Mutating an antibody Fv against a BrnT family toxin

The target was a BrnT family toxin from an unclassified Pseudoalteromonas.

Target sequence: MEFEWDDPLRQERRDIRNNYGEPRYQTIGKGPVGILFVVYTVRVYELGKPINRLISVRRANKKEILQYESRTFARGLQNER

Starting Fv, with each chain numbered sequentially: VH: QVQLKQSGAELMKPGASVKISCKATGYTFTSYRMEWVKQRPGHGLEWIGEIYPKSGYTNYNEKFKGKATLTADTSSNTAYMQLSSLTSEDSAVYYCARGRNSPSLFVGPTSFDFWGQGTSVTVSS VL: DIQLTQSPASLSASVGETVTITCRASGNIDYRLAWYQQKQGKSPQLLVYNAAVLEDGVPSRFSGSGSGTQYSLKINSLQPEDFGNYYCQHWDNYTVTFGGGTKLELK

Computed backbone of the complex, before any changes:
């Protein structure tokens, strides 16, 4: 499944509920078969440039699709802490 | 080739409304967000909000909710910002800018890669 | 909300010098930072995105670096055309924040 990283309506939130030993992000955006939910982290390799590293990819569930469409995916996480 | 051409300077009275245009050429207008930025002398850059022209979705800085209204006309590839109930605090240069998401493999939220030339709005007393 | 603090607020330097401008975030922003140059009387122009990636057409004497809460823009071998204002920018959760700016003046 090819996730559209450049989807202009892509939204993301930091996953802060667990100690993963590295920052993890949840992102939601378009894919070939609808809206996808992706978990990724950022790795810094040679030359100091950051690179996204995929952890998991799945289809978004109904609640997540509604959050994508209403552009509310990240706002709950920021307010709830 | 990407160009954002803004409408000309405006001299306005307090309490009036003004509508600034931003015409896009050289790219697919509906594929990118349009961002709006305020700059007063000595105050730096201040983000107003954004619009995604394909859907009409808008997102505003809370400070500008009720002040700014963003619209887009996909038939003319033109974005608009209306400022209402003008006061002297609204005197500034206003920019439109194209918002870009990162390509795959880069951590890449929006960066503003092309900017309009700016529109000066002066609100007289 | 994340606050960005740029330092120094202003800076004077000679042609050929190397200068560094810093942007400190009030919380971890994980490379979600861009740098812009604004010459007097002109629109801002993107220099660096993703903290360290140089925009096409920007001279290689510019470079960005940093991680976490601390980021820098470095200008090697300063040229007369480099003076003006420099701004860092962060975004999260649909909010865009600019730093207060750094004015770079040539001696």
């Amino acid at each position: 499944m090819e996730f559209e990283w450049d989807d202009p309506l892509r939204q993301e939130r930091r996953d802060i509920r667990n100690n993963y030993g590295e920052p993890r992000y949840q992102t939601i955006g378009k894919g070939p078969v609808g809206i996808l939910f992706v978990v990724y982290t950022v790795r810094v390799y040679e030359l100091g440039k950051p690179i996204n590293r995929l952890i998991s990819v799945r289809r978004a569930n109904k609640k997540e699709i509604l959050q994508y469409e209403s552009r509310t995916f990240a706002r709950g996480l920021q307010n709830e802490r | 080739q990407v160009q954002l051409k803004q409408s000309g300077a405006e001299l306005m009275k307090p309490g009036a409304s003004v509508k600034i245009s931003c015409k896009a050429t050289g790219y697919t207008f509906t594929s990118y967000r349009m961002e709006w930025v305020k700059q007063r002398p000595g105050h730096g850059l201040e983000w107003i909000g954004e619009i995604y022209p394909k859907s009409g979705y808008t997102n505003y800085n809370e400070k500008f909710k009720g002040k700014a209204t963003l619209t887009a006309d996909t038939s003319s590839n033109t974005a608009y910002m209306q400022l209402s109930s003008l006061t002297s605090e609204d005197s500034a240069v206003y920019y439109c800018a194209r918002g870009r998401n990162s390509p795959s493999l880069f951590v890449g939220p929006t960066s503003f890669d092309f900017w309009g030339q700016g529109t000066s709005v002066t609100v007289s007393s | 909300d994340i606050q960005l603090t740029q330092s120094p607020a202003s800076l004077s330097a000679s042609v050929g010098e190397t200068v560094t401008i810093t942007c400190r975030a009030s919380g971890n922003i994980d490379y979600r930072l861009a740098w812009y140059q604004q010459k007097q009387g002109k629109s801002p122009q993107l220099l660096v995105y993703n903290a360290a990636v140089l925009e096409d057409g920007v001279p290689s004497r510019f470079s960005g670096s940093g991680s976490g809460t601390q980021y820098s823009l470095k200008i090697n071998s300063l040229q007369p055309e480099d003076f003006g204002n420099y701004y860092c920018q962060h975004w999260d959760n649909y909010t865009v924040t600019f730093g207060g700016g750094t004015k770079l003046e040539l001696k």

All structures and binding effects described here came from calculation, not experiment.

1. Alanine in place of heavy-chain Gly99 and glycine in place of heavy-chain Ser104, both in CDR-H3, had a neutral influence on predicted binding. Position 99 made no lasting contact either way, and position 104 merely traded a glancing touch on target Trp5 for one on Asn52. The starting design remained the parent.

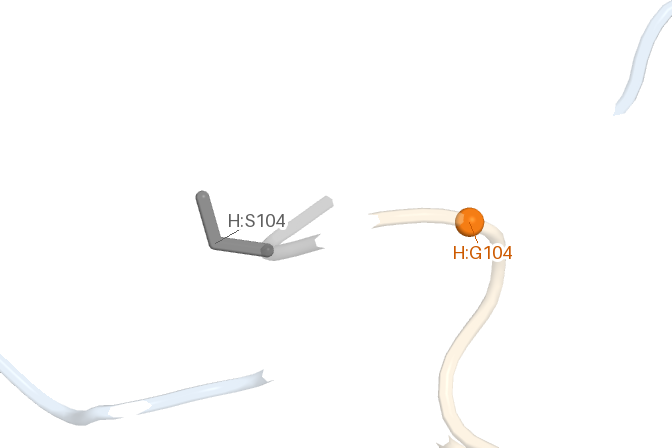
Glycine in place of heavy-chain Ser104, with the old binder overlaid on the new pose and no target residue near enough to draw; close-ups show old side chains gray, new ones orange and target residues blue. Here and below, any dashes link polar atoms that lie close in one sampled model; a bond that most other predictions lack is treated as absent in the text.

2. With valine in place of heavy-chain Arg33, isoleucine in place of heavy-chain Pro103 and glycine in place of light-chain Asn28, predicted binding fell sharply. Arg33, in CDR-H1, had hydrogen-bonded to the backbone of target Pro8, which a valine side chain cannot do; the other two contributed little contact. The discarded variant could not be placed reliably, leaving the cause uncertain.

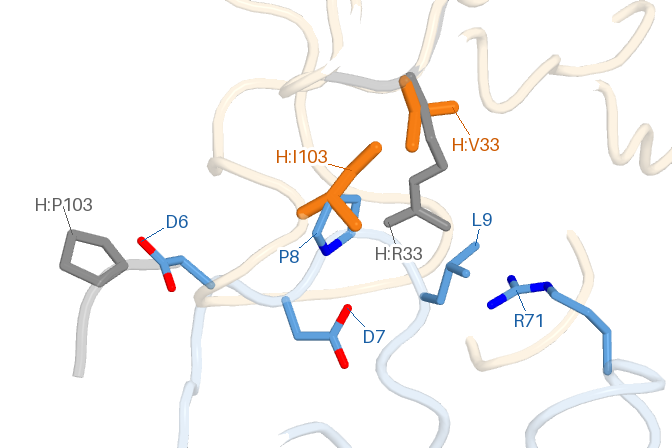
Heavy-chain Ile103 and Val33, overlaid on the parent's pose, near target Asp6, Pro8 and Arg71.

3. Judged against the parent, leucine in place of heavy-chain Phe106 and arginine in place of light-chain Tyr94 diminished predicted binding. Phe106 had only brushed the target, but Tyr94, in CDR-L3, had hydrogen-bonded to target Gln11 and lain against Arg71, Ala74 and Arg75. Losing that ring may have mattered, though the new pose was uncertain. The parent stayed.

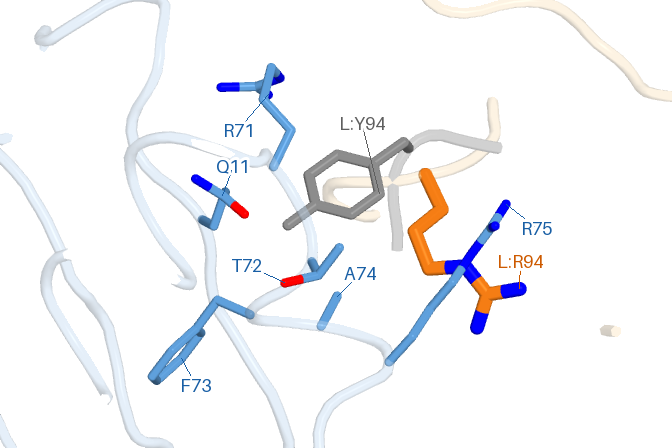
Arginine in place of light-chain Tyr94, near target Gln11, Arg71 and Arg75.

4. Tryptophan in place of heavy-chain Ser31 and methionine in place of heavy-chain Pro103 were predicted to disfavor binding. Ser31 had grazed target Pro8, and Pro103 had no persistent partner. With no dependable model of the variant, the contacts did not explain the decline. Neither mutation was kept.

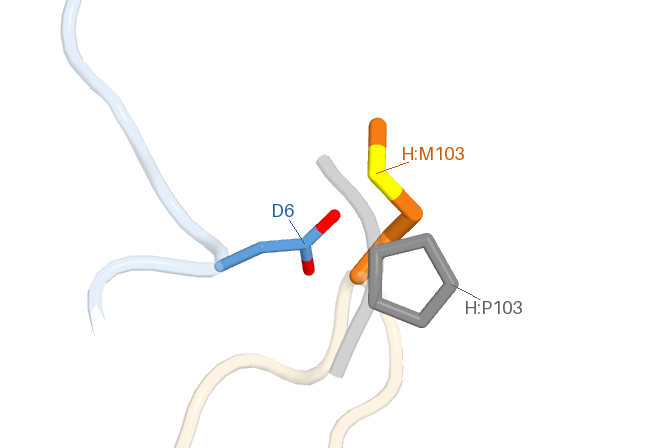
Methionine in place of heavy-chain Pro103, near target Asp6.

5. When the heavy chain received histidine in place of Tyr57, aspartate in place of Asn101 and asparagine in place of Leu105, predicted binding went down. The original residues had hydrogen-bonded to target Arg71, the Asp7 backbone and the Asn52 backbone, respectively. Asp101 may have put a negative charge beside target Asp6, but the pose was unresolved. All three were dropped.

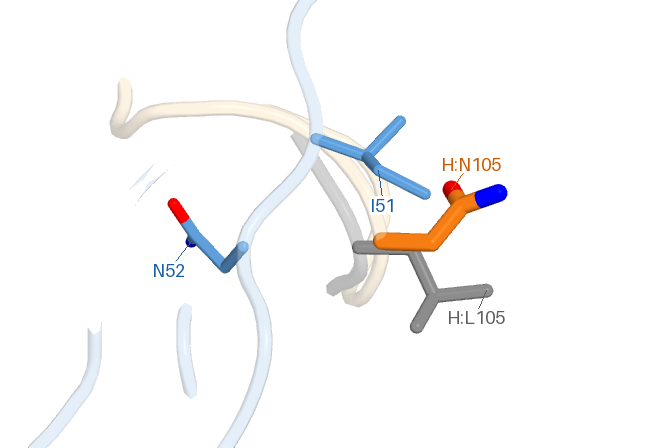
Asparagine in place of heavy-chain Leu105, near target Ile51 and Asn52.

6. Relative to the parent, tryptophan in place of both heavy-chain Ser102 and light-chain Arg32 weakened predicted binding. Ser102 had lightly touched target Trp5 and Asp6. Arg32, in CDR-L1, had formed a salt bridge with target Glu12, hydrogen-bonded to Tyr40 and rested on Tyr25. Removing its charge was a plausible cause, although no trustworthy pose emerged. The variant was set aside.

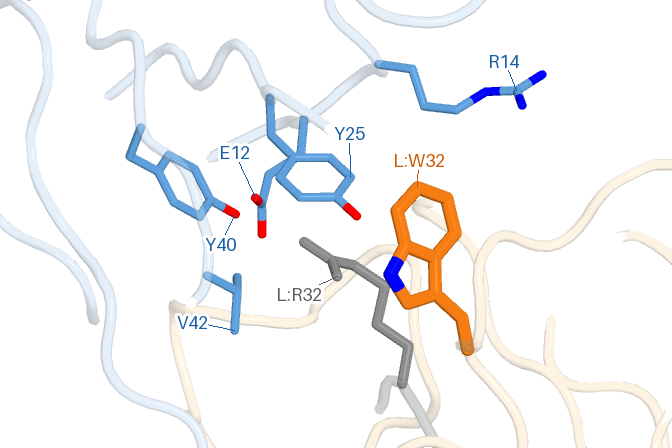
Tryptophan in place of light-chain Arg32, near target Glu12, Tyr25 and Tyr40.

7. Methionine in place of heavy-chain Arg33 and alanine in place of heavy-chain Tyr57 disfavored binding in the calculation. Neither side chain could reproduce the original hydrogen bonds to target Pro8 and Arg71, and alanine lacked the ring that had lain against Arg71. Either loss could have contributed, but the variant's position was uncertain. The parent was retained.

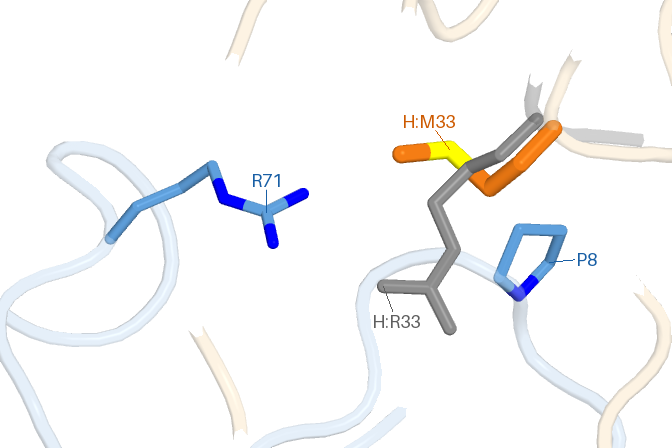
Methionine in place of heavy-chain Arg33, near target Pro8 and Arg71.

8. With methionine in place of heavy-chain Phe106 and aspartate in place of light-chain Tyr94, predicted binding dropped. No reliable pose was found, and the pair was discarded. Both charges had now fared poorly at position 94, suggesting that the surface around target Arg71 preferred a ring, although Phe106 had also been replaced each time.

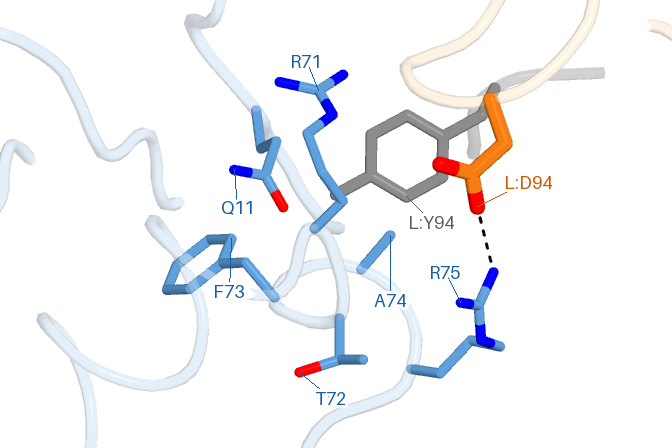
Aspartate in place of light-chain Tyr94, near target Gln11, Arg71 and Arg75.

9. Compared with the parent, isoleucine in place of heavy-chain Pro103, arginine in place of heavy-chain Ser104 and glycine in place of light-chain Asp92 greatly diminished predicted binding. Among the original residues, only Ser104 had even grazed the target, at Trp5. Altered loop conformations were conceivable, but the variant could not be positioned with confidence and was dropped.

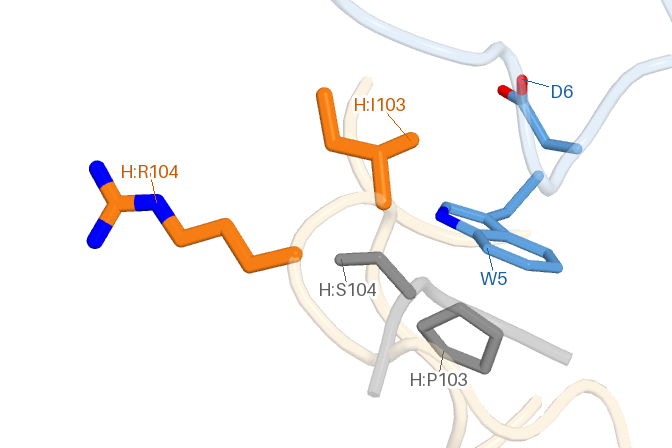
Heavy-chain Arg104 and Ile103, near target Trp5 and Asp6.

10. Phenylalanine in place of heavy-chain Arg33, tryptophan in place of heavy-chain Tyr57 and leucine in place of light-chain Asn93 were predicted to disfavor binding strongly. The mutations removed the groups that had hydrogen-bonded to target Pro8 and Arg71 and changed the residue against Ala74. Hydrophobic bulk apparently did not compensate, though the pose was unsettled. The parent stayed.

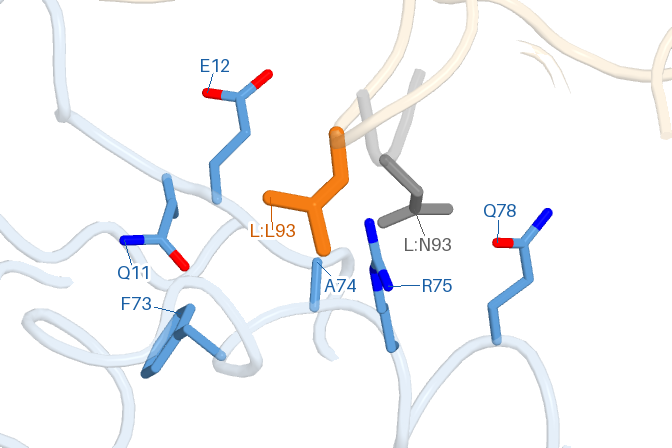
Leucine in place of light-chain Asn93, overlaid on the parent's pose, near target Gln11, Glu12 and Ala74.

11. With arginine in place of heavy-chain Ser104 and tyrosine in place of heavy-chain Phe106, predicted binding went up. Both positions had previously only skimmed the target. Arg104 now lay against target Trp5, a suitable partner for a long, cationic side chain, and its backbone hydrogen-bonded to Asn52. Tyr106 met target Lys49 and Ile51. Elsewhere, light-chain Tyr94 gained a hydrogen bond to the target Phe73 backbone, while light-chain Asn93 left Ala74. Arg104 had also appeared in variant 9, so its context evidently mattered. This variant became the parent.

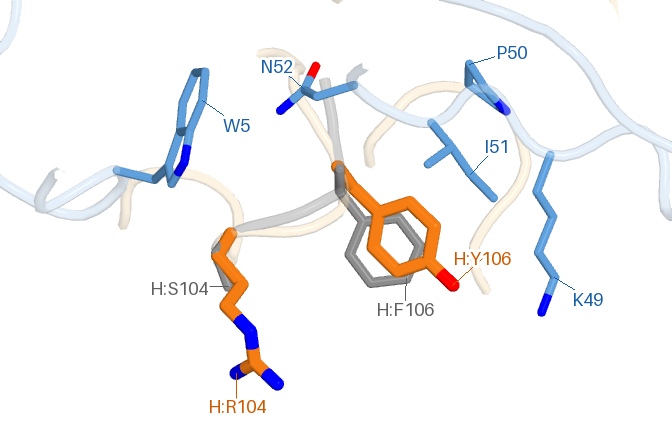
Heavy-chain Tyr106 and Arg104, near target Trp5, Lys49, Ile51 and Asn52.

12. Judged against this parent, tyrosine in place of heavy-chain Ser55 and lysine in place of heavy-chain Asn101 greatly reduced predicted binding. Ser55, in CDR-H2, had no regular contact, whereas Asn101 had rested on target Asp6 and hydrogen-bonded to the Asp7 backbone. Without a credible pose, neither mutation could be singled out. The variant was discarded.

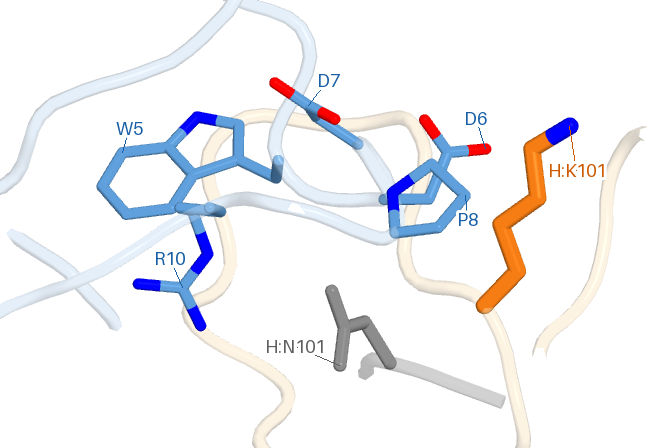
Lysine in place of heavy-chain Asn101, overlaid on the parent's pose, near target Asp6 and Asp7.

13. Lysine in place of heavy-chain Asn101, methionine in place of heavy-chain Pro103 and phenylalanine in place of light-chain Tyr94 were together predicted to favor binding. Lys101 lost the Asp7 hydrogen bond but stayed against acidic target Asp6, and Met103 grazed Trp5 and Asn52. Phe94 gave up tyrosine's hydrogen bonds and lay against target Leu9, Gln11 and Arg71. Heavy-chain Arg33 exchanged its Pro8 bond for a salt bridge with Asp6, and heavy-chain Ser102 engaged Trp5 and Asp6, while heavy-chain Tyr52 and Tyr106 lost Leu9 and Ile51, respectively. Since Lys101 and Met103 had each appeared in poorer variants, the gain seemed to depend on context. All three were carried forward.

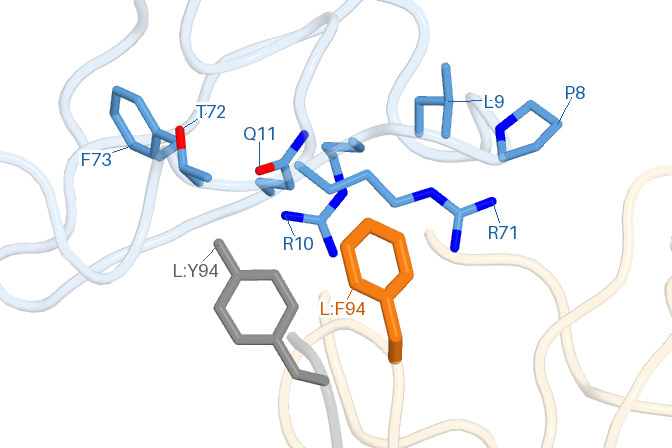
Phenylalanine in place of light-chain Tyr94, near target Leu9, Gln11 and Arg71.

14. With arginine in place of heavy-chain Ser102, leucine in place of heavy-chain Arg104 and leucine in place of light-chain Tyr31, predicted binding went down. Arg102 kept contact with target Trp5 and Asp6 but brought its charge near Arg10. Leu104 touched target Trp5, Asn52 and Leu54, yet the backbone hydrogen bonds at heavy-chain positions 102, 104 and 105 all disappeared. Leu31 lost tyrosine's hold on target Val42, Val44 and Pro50, and neighboring light-chain contacts with Pro23 and Tyr25 thinned. Any of these could have contributed. The parent was retained.

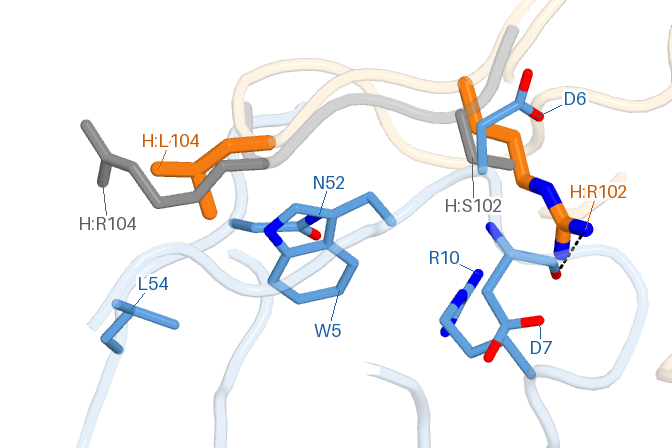
Heavy-chain Leu104 and Arg102, near target Trp5, Asp6, Arg10 and Asn52.

15. Against the parent, alanine in place of heavy-chain Val107 and lysine in place of light-chain Arg32 conferred improved predicted binding. Ala107 kept target Trp5 but lost Asn52. Lys32 preserved the salt bridge to target Glu12, the Tyr40 hydrogen bond and the packing against Tyr25, though not the hydrogen bond to Tyr25. Smaller side chains may have fitted more easily, but the contacts did not explain the gain. Both mutations were kept.

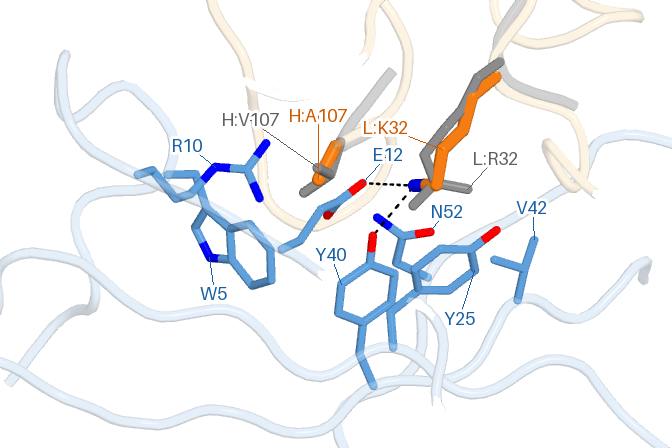
Heavy-chain Ala107 and light-chain Lys32, near target Trp5, Glu12, Tyr25 and Tyr40.

Variant 15 was the best overall, predicted to bind far better than the starting design, with moderate confidence in its interface. It carried heavy-chain Lys101, Met103, Arg104, Tyr106 and Ala107, and light-chain Lys32 and Phe94.

Final sequence: VH: QVQLKQSGAELMKPGASVKISCKATGYTFTSYRMEWVKQRPGHGLEWIGEIYPKSGYTNYNEKFKGKATLTADTSSNTAYMQLSSLTSEDSAVYYCARGRKSMRLYAGPTSFDFWGQGTSVTVSS VL: DIQLTQSPASLSASVGETVTITCRASGNIDYKLAWYQQKQGKSPQLLVYNAAVLEDGVPSRFSGSGSGTQYSLKINSLQPEDFGNYYCQHWDNFTVTFGGGTKLELK

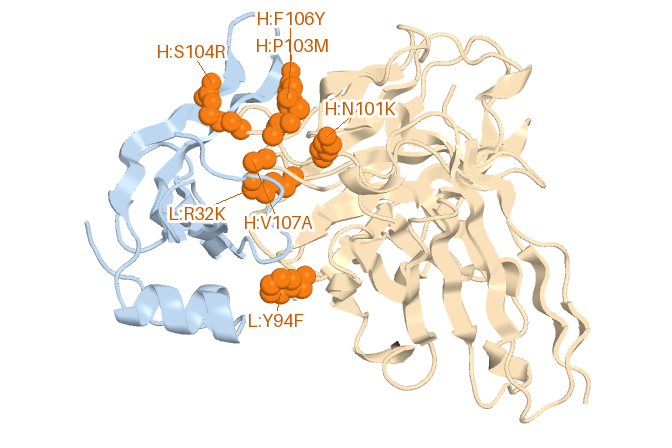
The final complex, with the target pale blue, the binder pale orange and side chains differing from the start as orange spheres.

No mutation was tested alone, so the preferences are inferences. In the heavy chain, the predictions favored positive residues at 33 and 101 beside target Asp6, and tyrosine at 57 against Pro8, Leu9 and Arg71. They also favored Ser102, Arg104 and a small residue at 107 around target Trp5, with the backbone at 104 and 105 hydrogen-bonded to Asn52.

In the light chain, they favored an aromatic ring at 31 over target Val42, Val44 and Pro50, a positive residue at 32 for Glu12, and an uncharged ring at 94 beside Gln11 and Arg71. Light-chain Asp30, never varied, paired with target Arg14 and Tyr25. The predictions argued against combinations that removed the charge from heavy-chain 33 or light-chain 32, replaced heavy-chain Tyr57, put isoleucine at heavy-chain 103, charged light-chain 94 or broke the CDR-H3 backbone hydrogen bonds.